Biochemist: The target is a phasin domain-containing protein from Gammaproteobacteria incertae sedis, and the binder is a 63-residue minibinder.

The target sequence, possibly a single domain, is: MKDPKANLELFKEFGINGYESMRSLAEINLRTWEQLLEKQMNAFGLLVDTGIEQLSVSSKTSDPKELLSSQIALSKTFGESLAGSSRDAVNLATQASNEYRSWLESGISTFNSKVKAAADEVMKS

The starting design is: PSVEEILKEIFKKNVEIMGLIFSLDDGGNEEEKAKEIAKLFIEVVGLFFELFKEIIKEKEENN

Folding the sequences together gives this model.
Amino acid sequence: MKDPKANLELFKEFGINGYESMRSLAEINLRTWEQLLEKQMNAFGLLVDTGIEQLSVSSKTSDPKELLSSQIALSKTFGESLAGSSRDAVNLATQASNEYRSWLESGISTFNSKVKAAADEVMKS
Amino acid sequence: PSVEEILKEIFKKNVEIMGLIFSLDDGGNEEEKAKEIAKLFIEVVGLFFELFKEIIKEKEENN
């Protein structure tokens, strides 16, 4: 003797939990996108600043040896800063991966609990 | 490449980064994953620079 009202309530509960789980994933995704774009804009700003410094040096001298030396130094400084920025982006990615893993583990646990509850309910008489 | 084409490439590479971030693995390829993310990040920064140059070029041509 199955209770149709209990089956409807379990179906509603699956829908609500699915919606909340999808909303939580969307929040993780959106926050990660925002943080990634912020890191990219900061690195782009660094590139622009390096270019401005090279132009400044070029406007103050026409000595080819000094221009080459300054370009080498600025390229090295930019490369080191960009490597640091990409390392920060990797750290961001690691944190986001951990949030996603936790979300997935929580979702699997909730799904298994709901399936067990639904199976138990169907078996009642 | 047009402004639209550069924007599409930026979006495509960011989707690849997000895919790497959210990929599940057994921990055996974390270093390779990190290297690819860093590579894609640098490529996107370069594409923002190309986007800036193309926007300026198109504005000058419209004058």

How does it sit?

Structural biologist: Structures and binding effects here come from a computer model that scores the interface, not from measurement. The binder lays two helices against a helical target surface. On its first helix, F11, N14, I17 and M18 cover the patch around target W33 and L36, while I21, F22 and loop residue L24 reach the stretch from target A93 to L104. On its second, F41 lies between two target segments, and F48, F49 and F52 gather around target F44.

Biochemist: Round one changes the binder with N14T. What happens?

Structural biologist: N14 rests against target W33 and hydrogen-bonds to target Q40. With threonine, predicted binding is far weaker, so the start remains the working design. The variant cannot be placed reliably. Threonine may be too short to reproduce the amide's hydrogen bond.

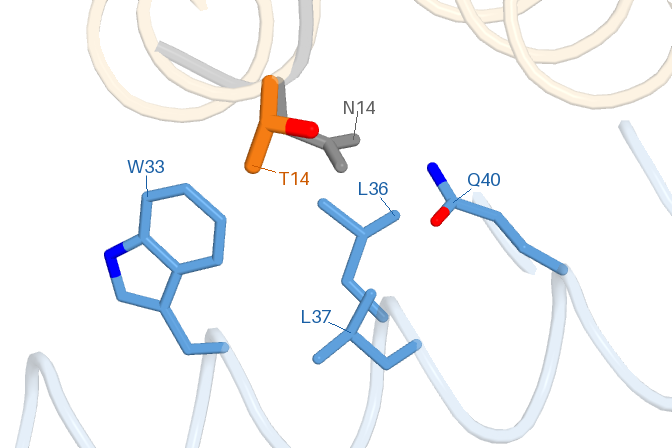
N14T is overlaid on the earlier pose beside target W33, L36, L37 and Q40, with the old side chain gray, the new one orange and target residues blue. Dashes in these pictures mark polar contacts in a single prediction; a bond that most other predictions lack is treated as absent in the text.

Biochemist: What about N14H+A38Q?

Structural biologist: This replaces the same asparagine along with A38, which grazes target S86 and V90 from the second helix. The pair is inferior by the score and is dropped. Its pose is uncertain. Histidine could misalign the hydrogen bond, or glutamine could crowd the target, but their effects cannot be separated.

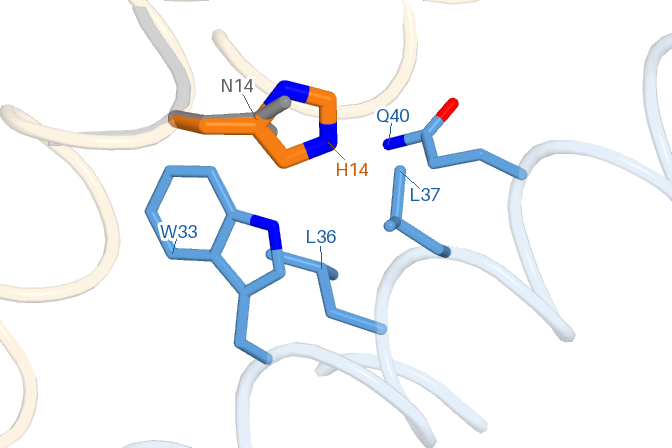
N14H is shown with target W33, L36, L37 and Q40.

Biochemist: How does I21L+L24M fare?

Structural biologist: I21 touches target A93 and A96 and makes a backbone hydrogen bond to S97; L24 leans on target Y100 and L104. Together the changes are predicted to impair binding severely, and neither is kept. No dependable pose emerges. Both replacements are hydrophobic, which suggests that shape matters at one or both positions.

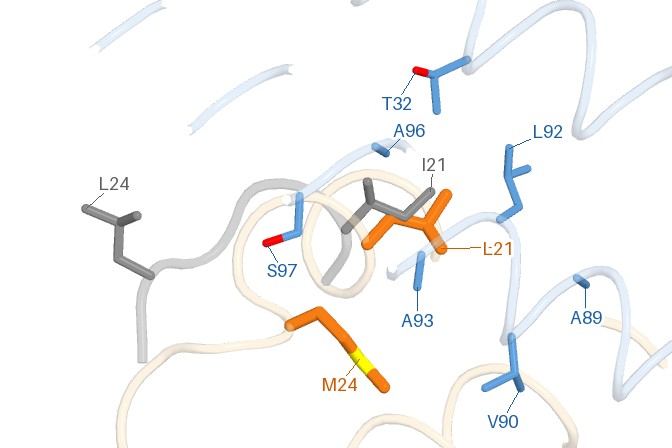
I21L+L24M is shown with target residues including T32, A93, A96 and S97.

Biochemist: And I42F, on the second helix?

Structural biologist: I42 sits against target L82. The change is computed to be unfavorable, so isoleucine stays. The new contacts are unresolved, but a rigid ring may be too bulky for that space.

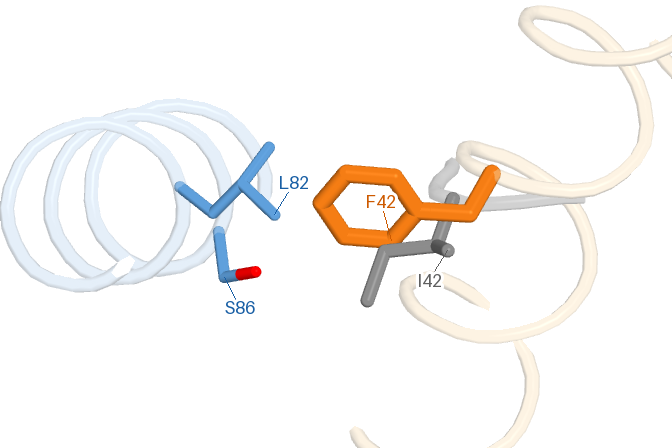
I42F is shown with target L82 and S86.

Biochemist: Next door, what does F41L do?

Structural biologist: F41 bridges target K39, Q40 and A43 on one side and S85, S86 and A89 on the other. Leucine is far inferior by the score and is set aside. The model finds no convincing placement. Leucine probably cannot span both walls as the broad ring does.

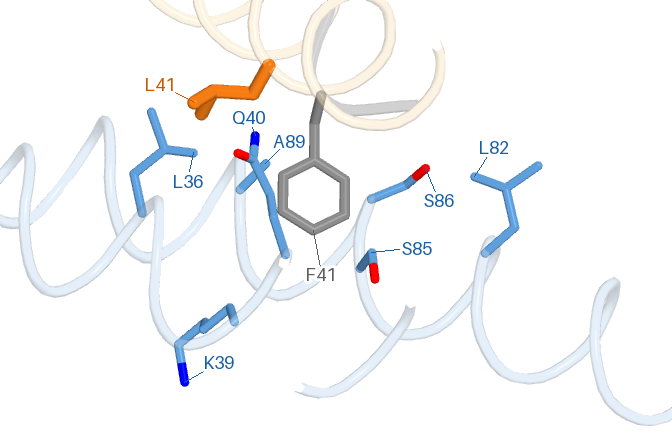
F41L is shown with target L36, K39, Q40, L82, S85, S86 and A89.

Biochemist: And F41A?

Structural biologist: That trims the same bridging ring to a methyl group. Predicted binding is much weaker, and the working design keeps F41. Again the pose is unsettled. Both results fit a pocket that smaller side chains leave underfilled.

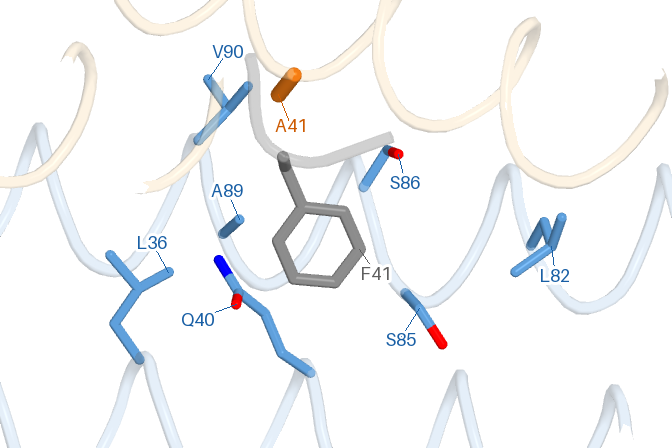
F41A is shown with target residues including Q40, S85, S86 and A89.

Biochemist: What happens with F49L?

Structural biologist: F49, farther along the second helix, contacts target F44 and L47. Predicted binding is about the same, and the change is not adopted. Leucine holds on to target F44 but loses L47, so the ring at this position seems dispensable.

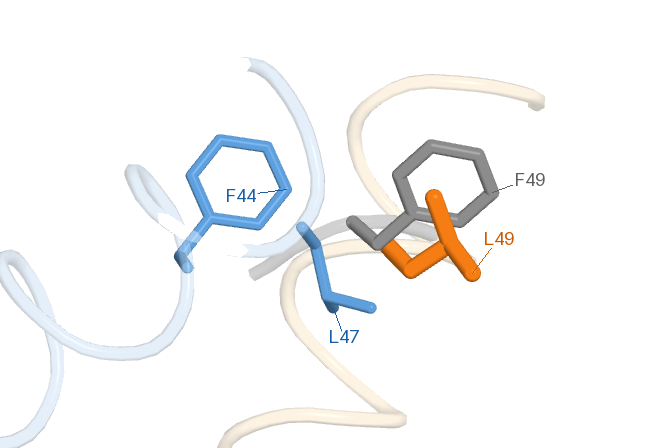
F49L is shown with target F44 and L47.

Biochemist: Back on the first helix, how about M18Y?

Structural biologist: M18 lies over target T32 and W33. Tyrosine is predicted to impair binding, so methionine remains. There is no trustworthy pose to inspect, though a flexible chain plausibly fits beside the tryptophan better than a stiff phenol ring.

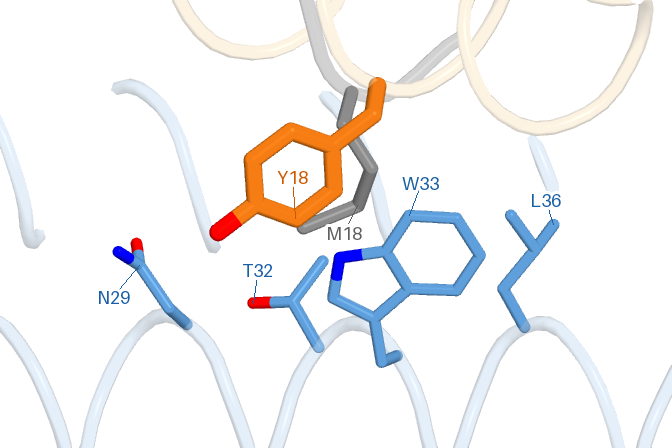
M18Y is shown with target N29, T32, W33 and L36.

Biochemist: Round nine is G46F+F49D. What is the result?

Structural biologist: G46, on the second helix, has no consistent target contact, and F49 touches target F44 and L47. The pair is computed to be favorable and becomes the working design. F46 reaches target L47 and L82, while D49 still lies against F44 and L47.

Contacts shift elsewhere too. Binder I21 gains target Y100 but loses its hydrogen bond to S97, binder L24 gains target A93 and S97, and binder F22 leaves target I28 and N29. The new ring may fill a vacant hydrophobic patch, and replacing glycine may steady the helix, but this round alone cannot credit either change.

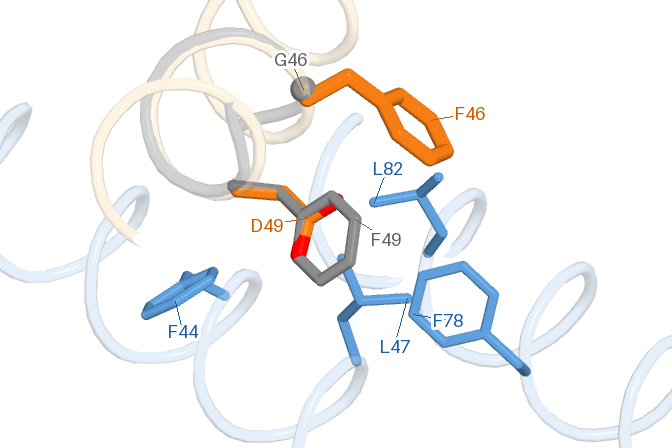
G46F+F49D is shown with target F44, L47, F78 and L82.

Biochemist: On that background, what does N14Q+F41M do?

Structural biologist: N14 meets target W33 and Q40, and F41 occupies the pocket between target Q40 and S86. The combination is computed to be strongly unfavorable and is discarded. Its binding arrangement is unclear. Glutamine carries the amide farther out and methionine lacks a flat face, so either could spoil the fit.

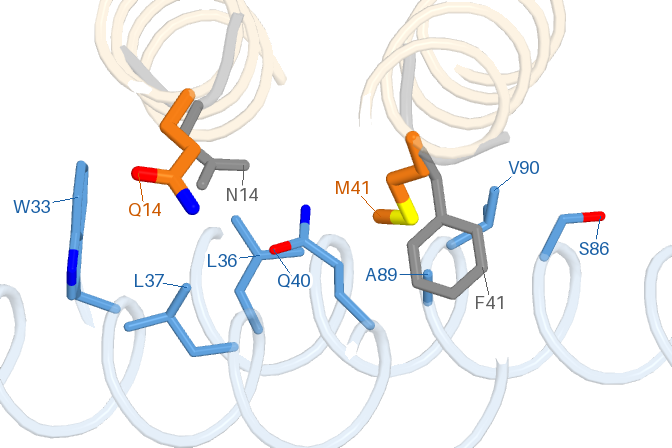
N14Q+F41M is overlaid on the earlier pose with target residues including W33, Q40, S86 and A89.

Biochemist: And N14R by itself?

Structural biologist: It replaces the same partner of target W33 and Q40. Predicted binding is far weaker, so N14 stays. The model cannot settle on a pose. Shorter, aromatic and longer replacements have all fared poorly, alone or paired, which suggests that the site needs asparagine's particular reach and hydrogen-bonding geometry.

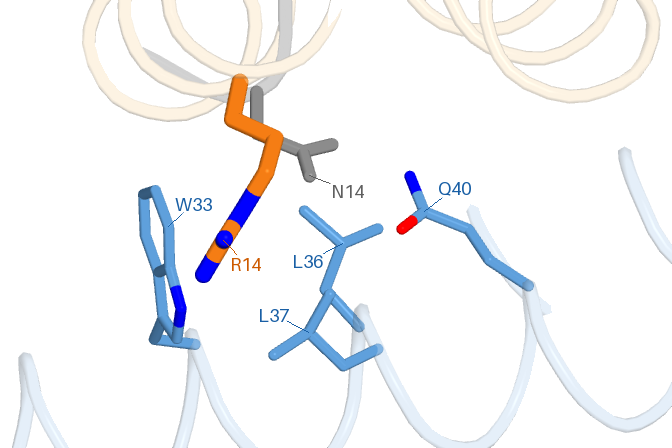
N14R is overlaid on the earlier pose with target W33, L36, L37 and Q40.

Biochemist: What about E60L?

Structural biologist: E60 is near the end of the second helix and makes no lasting contact with the target. The variant is superior by the score, so L60 joins the working design. Leucine makes no steady contact either, and the interface does not explain the gain.

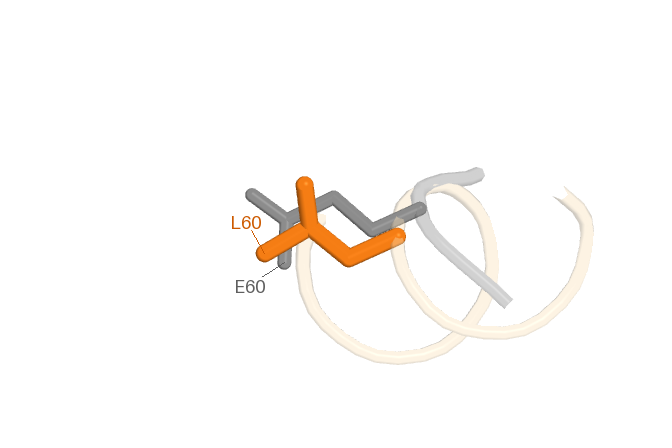
E60L is shown with no target residue near enough to draw.

Biochemist: How does M18I+D25W compare?

Structural biologist: M18 contacts target T32 and W33, and loop residue D25 forms a salt bridge with target R101. These changes are predicted to impair binding and are left behind. I18 retains target W33 but loses T32. W25 gives up the salt bridge, touches target L104 and makes a backbone hydrogen bond to S97. The new contacts apparently do not repay the losses, though either change could be responsible.

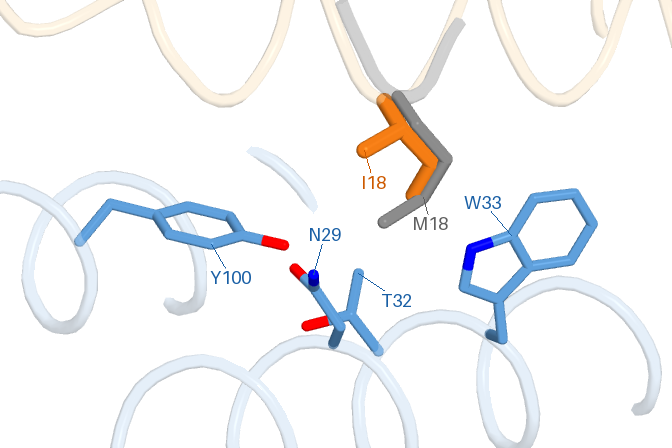
M18I is shown with target N29, T32, W33 and Y100.

Biochemist: What does F48Y do?

Structural biologist: In the working design, F48 on the second helix rests on target M41 and F44. Tyrosine is roughly equivalent by the score, and phenylalanine is retained. Y48 keeps both contacts and adds target Q40, so the hydroxyl seems tolerated without a clear benefit.

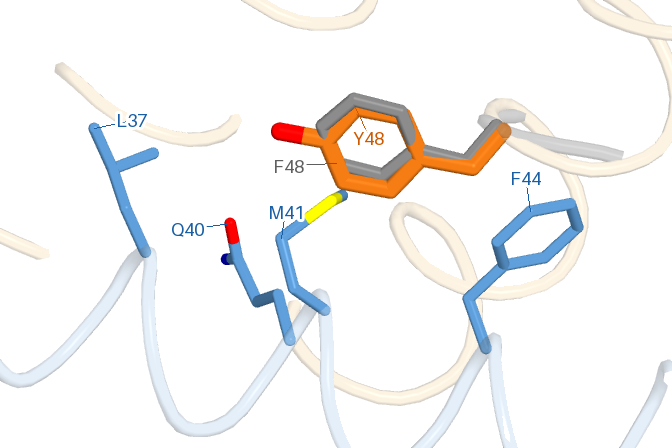
F48Y is shown with target L37, Q40, M41 and F44.

Biochemist: And A34K?

Structural biologist: A34, early in the second helix, now only brushes target V90. With lysine, predicted binding is stronger, and the change is carried forward. K34 settles against target V90, and binder F48 regains contact with target Q40. Lysine's hydrocarbon stem probably covers the valine better than a methyl can, while its charged tip can stay in water.

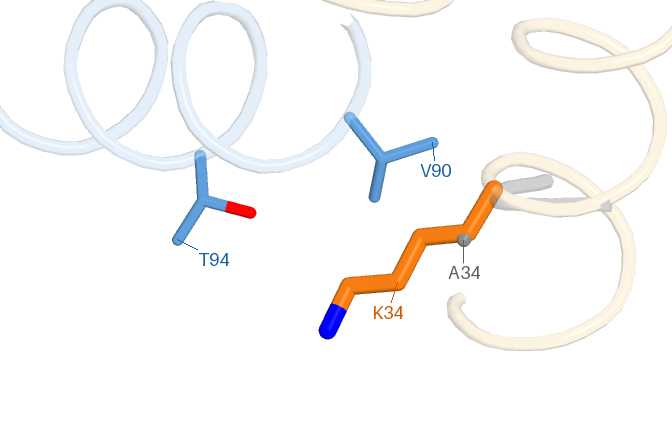
A34K is shown with target V90 and T94.

Biochemist: What happens with F46G?

Structural biologist: This restores glycine in place of the ring touching target L47 and L82. The reversal is computed to be unfavorable, so F46 stays. G46 has no stable target contact, and binder N14 loses a contact with target L36. Because D49 is unchanged, this isolates a contribution from F46, probably through hydrophobic packing or helix stability. Whether D49 itself helps remains open.

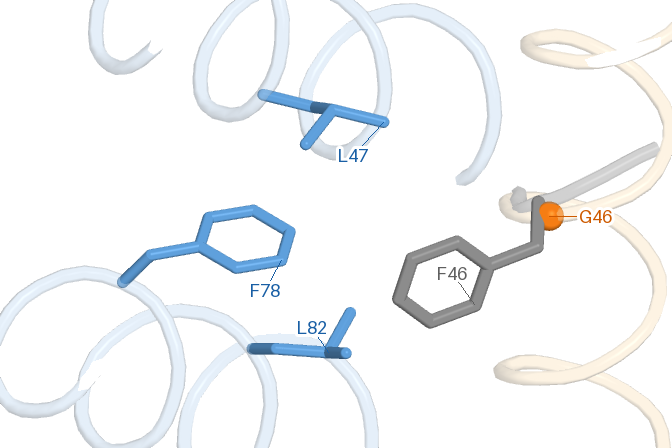
F46G is shown with target L47, F78 and L82.

Biochemist: Which design comes out best overall?

Structural biologist: The one carrying A34K+G46F+F49D+E60L. Its predicted binding is far stronger than the starting design's, and its interface is modelled with confidence.

Its sequence is: PSVEEILKEIFKKNVEIMGLIFSLDDGGNEEEKKKEIAKLFIEVVFLFDELFKEIIKEKLENN

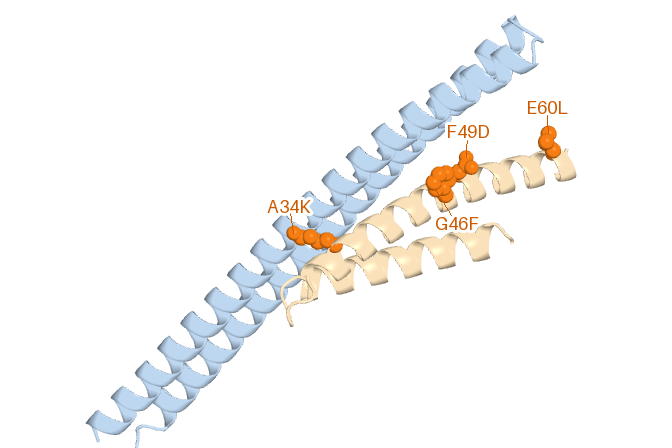
The final complex shows the target in pale blue and the binder in pale orange, with side chains that differ from the start as orange spheres.

Biochemist: So what does this target want from a binder?

Structural biologist: The predictions favor a closely fitted hydrophobic face with a few well-placed polar groups. The clearest anchors are binder N14, a short amide beside target W33 and Q40, and binder F41, an aromatic ring spanning two target segments. They also favor phenylalanine at binder position 46 against target L47 and L82, and lysine's long side chain at 34 over target V90. Leucine at binder position 60 is favored for reasons the contacts do not reveal.

Around these, the predictions support keeping the binder's flexible M18 and aliphatic I42. The case for its I21, L24 and D25, the last paired with target R101, rests only on combined changes. Binder position 48 accepts tyrosine, and 49 need not be aromatic. The changes to avoid are replacing N14, shrinking F41, and putting bulky rings at 18 or 42.